Student: What are we starting from, and how does it sit?

Tutor: The target is hypoxanthine phosphoribosyltransferase from Candidatus Coatesbacteria: MNSNIKIKLALDRDAIHQRVNEMGRDISADFKGKDFLLVGVLKGSVCFIADLMRALEVPYTLDFIGVSTYREGTTPSGRVEITYDLQSNFKDRDLLIVEDIVDTGITLDYLLGQLKVRGAKSIAVATLLNKKERRKIDVKTDYVGFEVENKFYVGYGLDYKGMYRHLPFLATLEN

Student: And the binder is this 67-residue miniprotein: DDDLDDALIRIAIRLIEALAEDFDDIEIEVEPDPRPDYTEVYIIVEASNSNGQYVKVLRFEIDPEDQ

Computed backbone of the complex, before any changes:
């Protein structure tokens, strides 16, 4: 039994909703007059994008993309794979990528590179959580909800072993 | 041992869920019994809000096998 399990409410529902509404206004001002594609990165962005959609004051088209890490035998390869691709034609479109958290930046960097090669006109990034301490690759984060500590977060789309994504708040787990 | 930790995490998250309606600063800590050969764990709950309400439960004993 691990003697140091600690779980703490990190961001309550009201704090998250207030910040998402602020981000929605900032994004709306910057994207006014653009015909853009709002892209949620599955599965973690599910709660954030749902609330962000309702906070945006400009028109957009919604789509999703899913990514995962390859495994070679029992060892993670570090390679990233698109497991669910965009269904919309995004060539020459402005894209806004919606992430739950950016830590190392590896997955986001791969995704941005893929979409640029495939013809996206421009790509901006909105992330709910920015864990700069874990950063390995310099990636742009155009809209940041919260700058957070190097801790494990669960809730509001973020999971622990596939569970707790439904929670309206974010908590930290420490072992 | 992972199954026990997962169960304790689940209990703590359910406590946060229940407390979050009235409190905005919530911390749950799970400690083993310090006495050797004991299998019980203690849950320490601390919660407060901006209205000045405060709750602290110093020890809440559970037997991990009875969950």
């Amino acid at each position: 039994m691990n003697s140091n399990i600690k779980i703490k409410l990190a961001l309550d529902r009201d704090a998250i909703h207030q910040r998402v509404n602020e981000m929605g206004r900032d994004i709306s001002a910057d994207f006014k007059g653009k015909d853009f594609l709002l892209v949620g990165v599955l599965k973690g962005s599910v709660c954030f994008i749902a609330d962000l959609m309702r906070a945006l004051e400009v028109p957009y088209t919604l789509d999703f993309i899913g990514v995962s890490t390859y495994r070679e035998g029992t060892t993670p390869s570090g390679r990233v794979e698109i497991t669910y691709d965009l269904q919309s034609n995004f060539k020459d479109r402005d894209l806004l990528i919606v992430e739950d958290i950016v830590d190392t930046g590896i997955t986001l960097d791969y995704l941005l590179g893929q979409l640029k090669v495939r013809g996206a006109k421009s790509i901006a990034v909105a992330t709910l959580l920015n864990k700069k301490e874990r950063r390995k690759i310099d990636v742009k984060t155009d809209y940041v909800g919260f700058e957070v500590e190097n801790k494990f977060y669960v809730g509001y789309g973020l999971d622990y072993k596939g569970m707790y994504r439904h929670l309206p708040f974010l908590a930290t787990l420490e072992n | 041992d992972d199954d026990l930790d997962d169960a304790l995490i689940r209990i703590a998250i359910r406590l946060i869920e229940a407390l979050a309606e009235d409190f905005d600063d919530i911390e749950i800590e799970v400690e083993p019994d310090p006495r050797p050969d004991y299998t019980e764990v203690y849950i320490i709950v601390e919660a407060s809000n901006s209205n000045g309400q405060y709750v602290k439960v110093l020890r809440f004993e559970i037997d991990p096998e009875d969950q």

Tutor: Its first strand pairs with the target's N-terminal strand, binder Ile26, Ile28 and Val30 making backbone hydrogen bonds to target Leu9, Ile7 and Ile5. Its first helix covers those hydrophobic side chains, along with target Tyr160, Tyr164, Leu167 and Phe169. Binder Asp6 and Glu27 form salt bridges with target Lys161 and Lys6. Every structure and outcome here is computed, not measured.

Student: In the first round, does I28V/P32L gain or lose affinity?

Tutor: It gains predicted affinity and becomes the baseline. Val28 keeps the backbone bond to target Ile7. Pro32 rested against target Met1 and Ser3, whereas Leu32 makes a backbone bond to Ser3. Proline lacks an amide hydrogen, so replacing it plausibly extends the strand pairing, though the two mutations aren't separated.

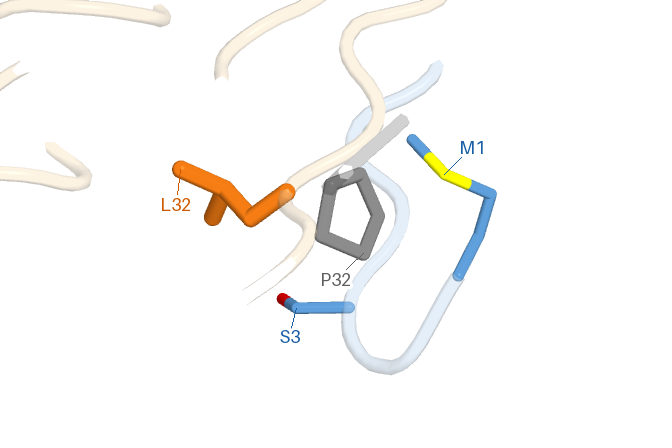
P32L beside target Met1 and Ser3, with the old side chain gray, the new one orange and target residues blue. Here and below, any dashes link polar atoms that lie close in one sampled model; the discussion ignores those that don't recur across predictions.

Student: Rate I16V/E31P: helps, hurts, or neutral?

Tutor: It hurts in the prediction, so the baseline stays. The shorter Val16 still meets target Ile7, Leu9 and Phe169 but loses Lys8. Pro31 gives up glutamate's contact with target Met1 and may distort the strand. Binder Asp6 also loses its hydrogen bond to target Tyr160.

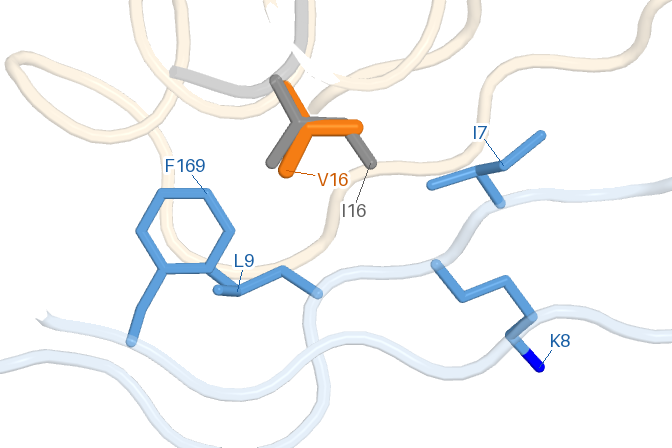
I16V with target Ile7, Lys8, Leu9 and Phe169.

Student: What should A12M/A20V do to target engagement?

Tutor: Probably strengthen it, and both mutations carry forward. Ala12 touched only target Ile7, while Met12 stretches across Ile5, Lys6 and Ile7. Val20 adds target Leu9 to alanine's contact with Phe169. Larger hydrophobic side chains seem to fill spare room between the helix and the target.

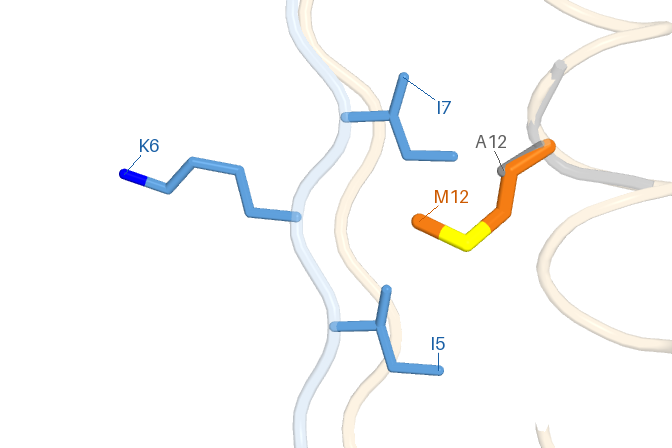
A12M against target Ile5, Lys6 and Ile7.

Student: Any binding benefit from D3E/I26V?

Tutor: No predicted benefit, no harm, and the baseline stands. Neither residue at position 3 has a lasting target contact. Val26, also branched and suited to strands, preserves isoleucine's backbone bond and packing with target Leu9.

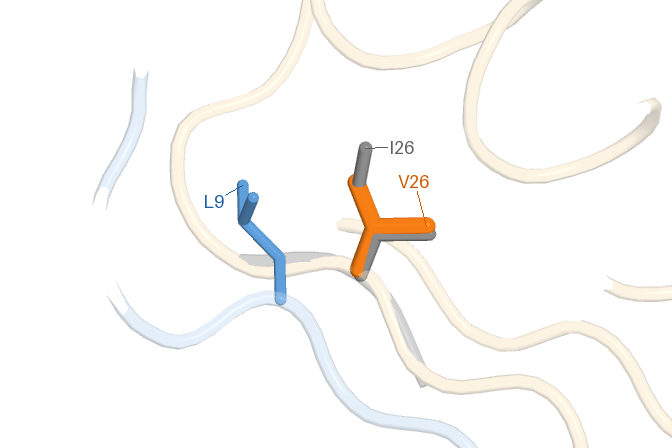
I26V beside target Leu9.

Student: Is L4N/E27N a downgrade from the baseline?

Tutor: Yes, a large predicted downgrade, with no reliable bound arrangement. Leu4 had no regular target contact, but Glu27 lay against target Lys6 in a salt bridge. Neutral asparagine cannot supply that charge, which is a possible cause, though the new contacts are unknown.

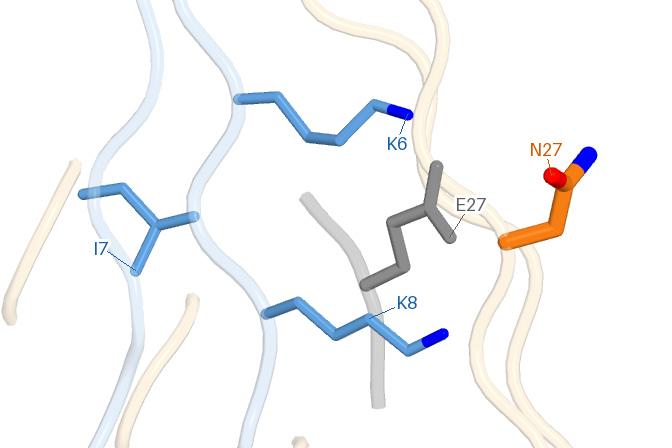
E27N laid onto the earlier design's pose, with target Lys6, Ile7 and Lys8.

Student: Does L8M/L32A gain or lose affinity?

Tutor: It loses predicted affinity. Position 8 trades target Ile5 for Met1. Ala32 gives up leucine's packing with target Ser3, instead touching Met1 and hydrogen bonding to Asn4 through the backbone. Contacts gathered at the target's tip may be a poor exchange for those farther along its strand.

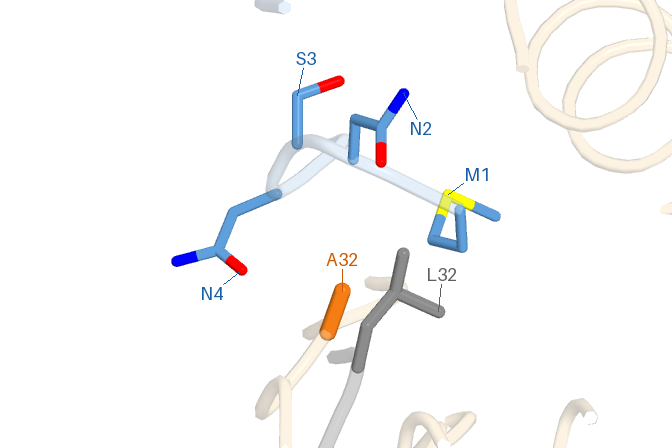
L32A with target Met1, Asn2, Ser3 and Asn4.

Student: How would you rate D2Y/L4A/V20A/F23L?

Tutor: It hurts badly in the prediction. Ala20 only grazes target Leu9, where valine engaged both Leu9 and Phe169. Leu23 loses phenylalanine's faint touch on Leu9, Tyr2 stays clear of the target, and Ala4 just brushes Met1. Thinner hydrophobic cover probably contributes, but these mutations share the result.

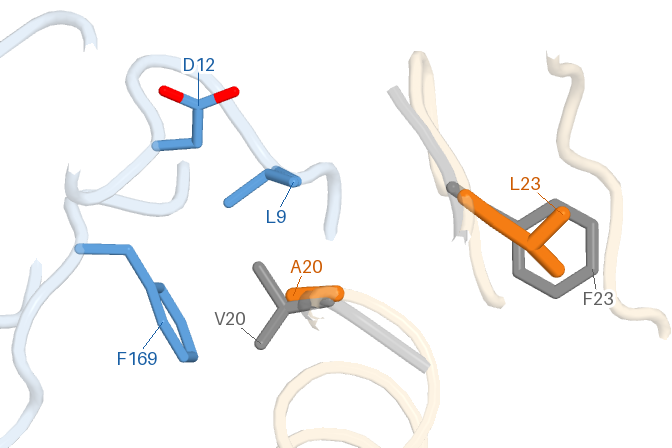
V20A/F23L near target Leu9, Asp12 and Phe169.

Student: Predict the consequence of L32Q/P34F.

Tutor: Probably weaker engagement. Gln32 replaces leucine's packing on target Ser3 with a backbone bond. Phe34 touches target Met1 as proline did, and adds a backbone bond there. Extra hydrogen bonds don't explain a loss; giving up leucine's bulk or proline's rigidity might.

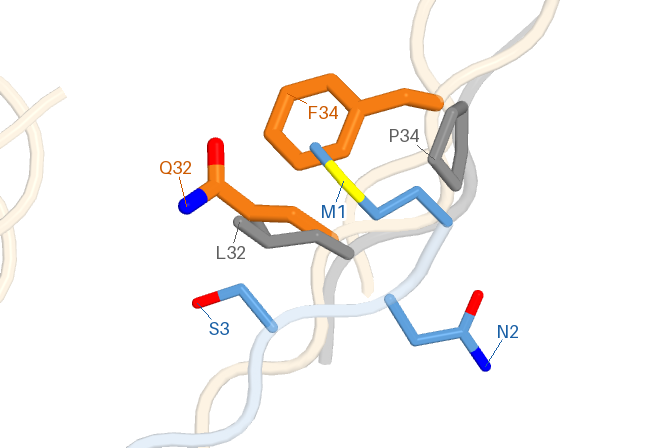
L32Q/P34F alongside target Met1, Asn2 and Ser3.

Student: Is there any benefit from E31D/P34G?

Tutor: None. It's a major predicted liability. Asp31 only skims target Asn4, as glutamate did. Gly34 loses proline's contact with target Met1 and hardly reaches Asn2. Glycine's flexibility may loosen this end of the strand.

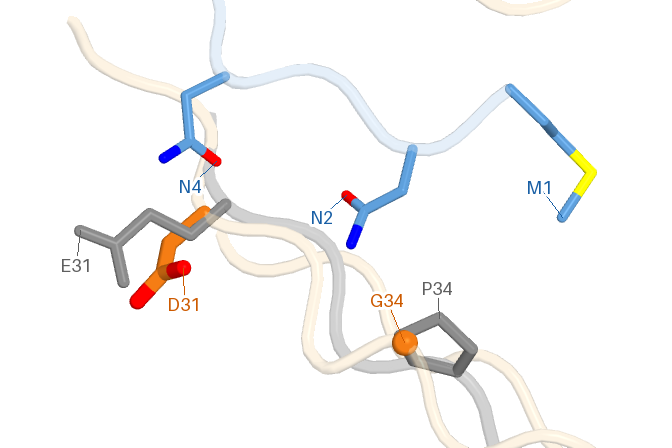
E31D/P34G with target Met1, Asn2 and Asn4.

Student: Should E21I/L32F count as a downgrade?

Tutor: No, the prediction is essentially a lateral move, and we keep the baseline. Ile21 forfeits the salt bridge to target Arg13. Phe32 retains target Ser3 and adds packing with Asn2 and a backbone bond to Asn4. The changes may offset each other, or both may matter little.

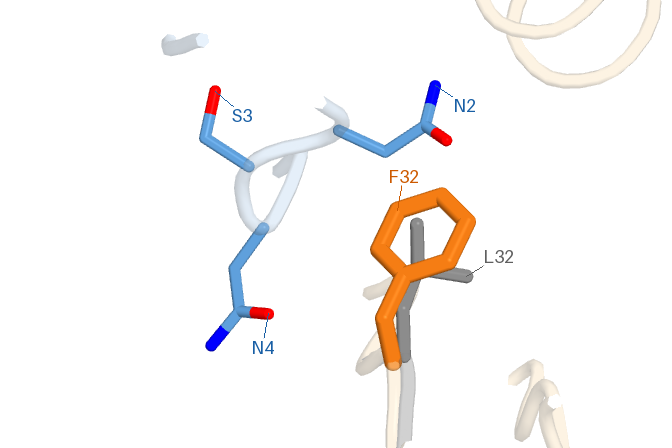
L32F beside target Asn2, Ser3 and Asn4.

Student: Does affinity rise or fall with D2N/L4I?

Tutor: Neither; predicted affinity is about unchanged. Both positions lacked a stable target contact. Now Asn2 brushes target Lys161 and Ile4 meets Met1, but these peripheral contacts seem to add little.

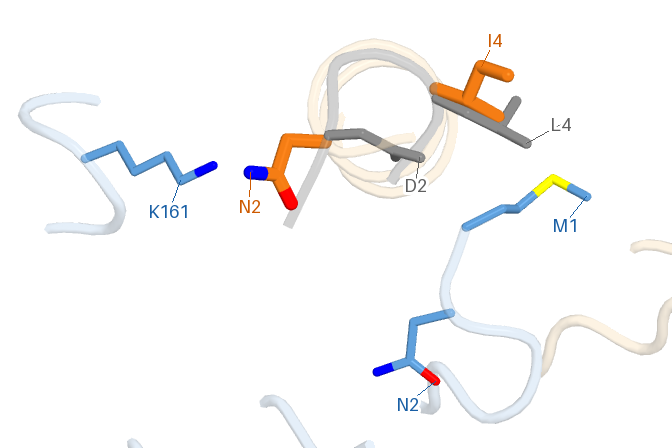
D2N/L4I near target Met1, Asn2 and Lys161.

Student: Does D5T/I9L help, hurt, or do neither?

Tutor: It's predicted to hurt. Thr5 scarcely reaches target Ile5, which aspartate packed against. Leu9 keeps target Ile7, Tyr160, Tyr164 and Leu173 but also loses Ile5. Both mutations withdraw from the same hydrophobic side chain, a plausible source of the loss.

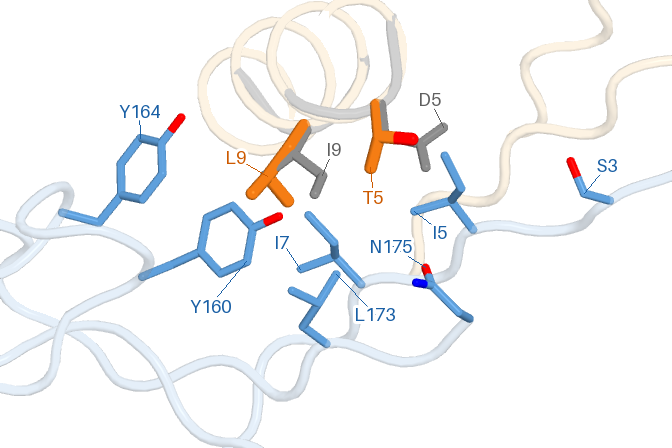
D5T/I9L among target Ser3, Ile5, Ile7, Tyr160, Tyr164, Leu173 and Asn175.

Student: What do you expect from F23Y/E29V/V30A/G52A?

Tutor: Probably stronger engagement, making this the new baseline. Val29 lies against target Lys6, which glutamate hardly touched, and valine favors strands. Ala30 keeps the backbone bond to target Ile5, and binder Leu32 regains its bond to Ser3. Tyr23 still only grazes target Leu9, and position 52 remains off the interface. A better seated strand is plausible, but no single mutation can be credited.

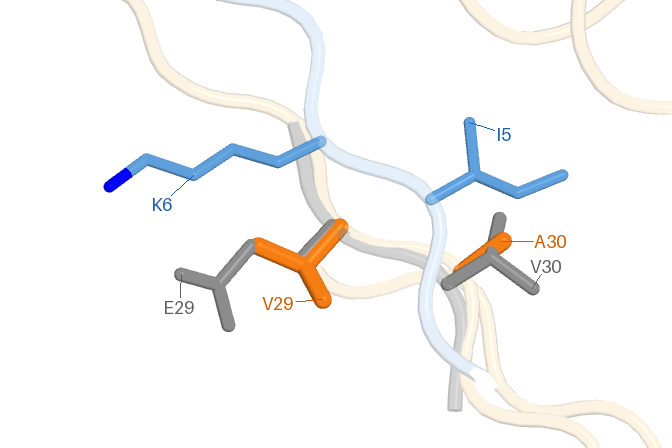
E29V/V30A against target Ile5 and Lys6.

Student: Any binding benefit from D5E/L8I/I26W/E27K?

Tutor: None. It's a severe predicted liability, and the binder has no dependable placement. Asp5 and Leu8 had covered target Ile5. Tryptophan may be too bulky where Ile26 met target Leu9, and Lys27 would put a positive charge by target Lys6, replacing a salt bridge with likely repulsion.

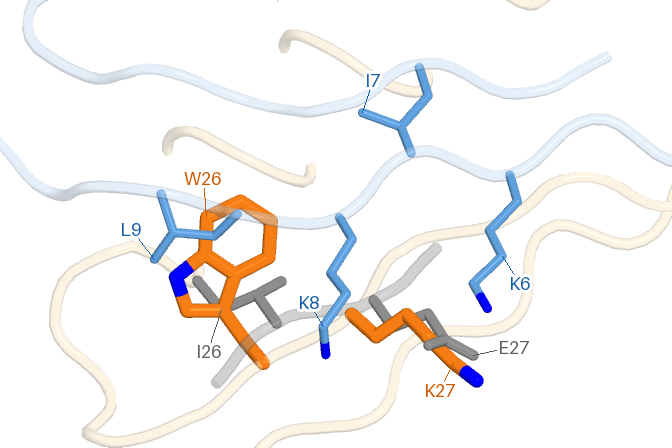
I26W/E27K laid onto the earlier design's pose, with target Lys6, Ile7, Lys8 and Leu9.

Student: Is D2E/R10A a step down?

Tutor: No, a predicted sideways step, so it isn't kept. The longer Glu2 turns a glancing contact with target Lys161 into a salt bridge, perhaps too exposed to be worth much. Ala10, like arginine, only brushes target Tyr164.

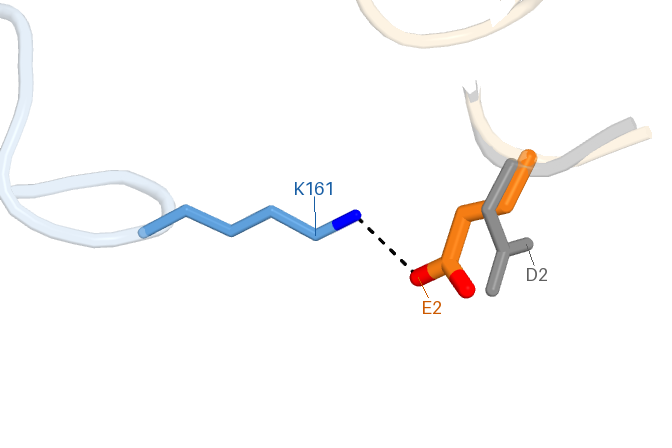
D2E beside target Lys161.

Student: Does I26V/D33V gain or lose affinity?

Tutor: Neither, by the prediction, and the baseline stays. Val26 again preserves the backbone bond and packing with target Leu9. Val33 drops aspartate's contact with target Asn2, which appears dispensable.

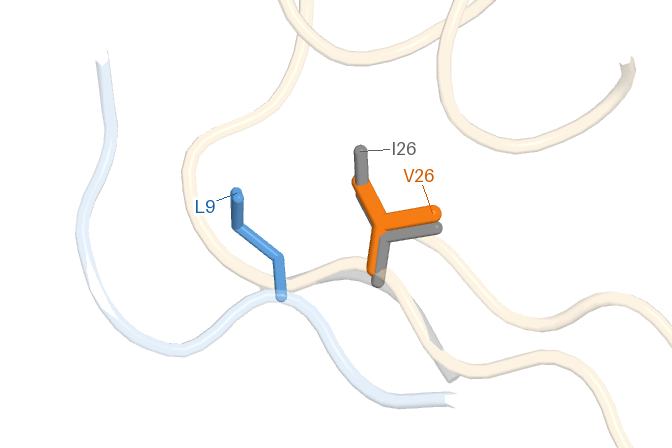
I26V against target Leu9.

Student: What's your rating for E31D/L32Y?

Tutor: Predicted neutral, so it isn't adopted. Asp31 turns a faint contact with target Asn4 into a hydrogen bond, and Tyr32 keeps leucine's packing and backbone bond with Ser3. Tolerance of E31D here points toward P34G as the earlier liability, although the baseline and partner mutation differ.

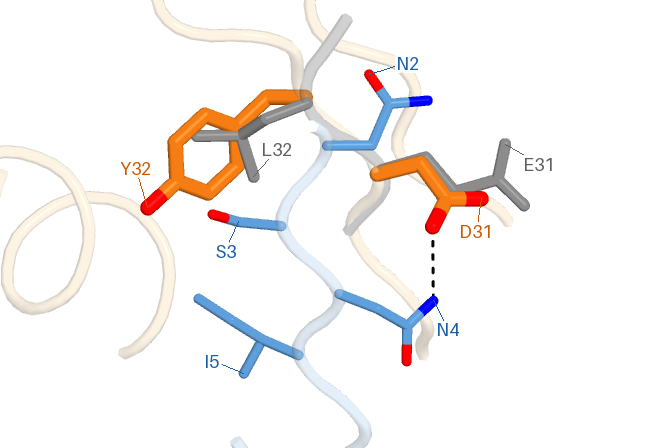
E31D/L32Y with target Asn2, Ser3, Asn4 and Ile5.

Student: And the consequence of V20F/I26K for engagement?

Tutor: Probably far weaker engagement, with no trustworthy bound structure. Val20 and Ile26 both packed against target Leu9, and Val20 against Phe169 too. Phenylalanine may crowd that space, while lysine brings a charge to a hydrophobic patch.

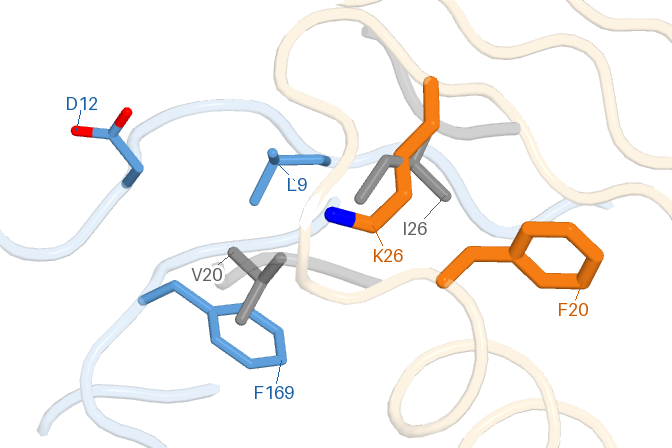
V20F/I26K laid onto the earlier design's pose, near target Leu9, Asp12 and Phe169.

Student: Which design is best overall?

Tutor: The one combining I28V/P32L, A12M/A20V and F23Y/E29V/V30A/G52A, with a confidently modelled interface predicted to be far better than the start: DDDLDDALIRIMIRLIEALVEDYDDIEVVAELDPRPDYTEVYIIVEASNSNAQYVKVLRFEIDPEDQ

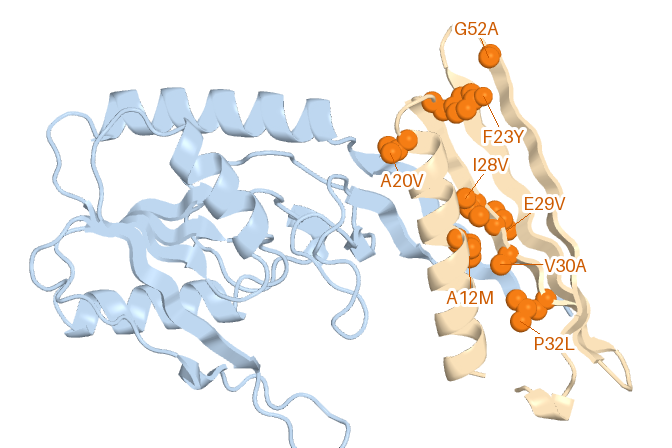
The final complex, with the target pale blue, the binder pale orange and side chains that differ from the start as orange spheres.

Student: So what does this target want from a binder?

Tutor: The predictions favor a strand whose positions 26, 28, 30 and 32 pair through the backbone with target Leu9, Ile7, Ile5 and Ser3. Isoleucine or valine suits 26, leucine or an aromatic suits 32, and Glu27 and Val29 flank target Lys6. On the helix, they favor hydrophobic Leu8, Ile9, Met12, Ile13, Ile16 and Val20 over the target's strand and neighboring aromatic residues, with Asp6 meeting target Tyr160 and Lys161.

Since mutations came in groups, the warnings are inferences. The predictions discourage trimming the helix's hydrophobic face, large aromatics at 20 or 26, lysine at 26, losing the negative charge at 27, proline at 31 or 32, and replacing Pro34. Extra contacts from the binder's N-terminus seem to offer little.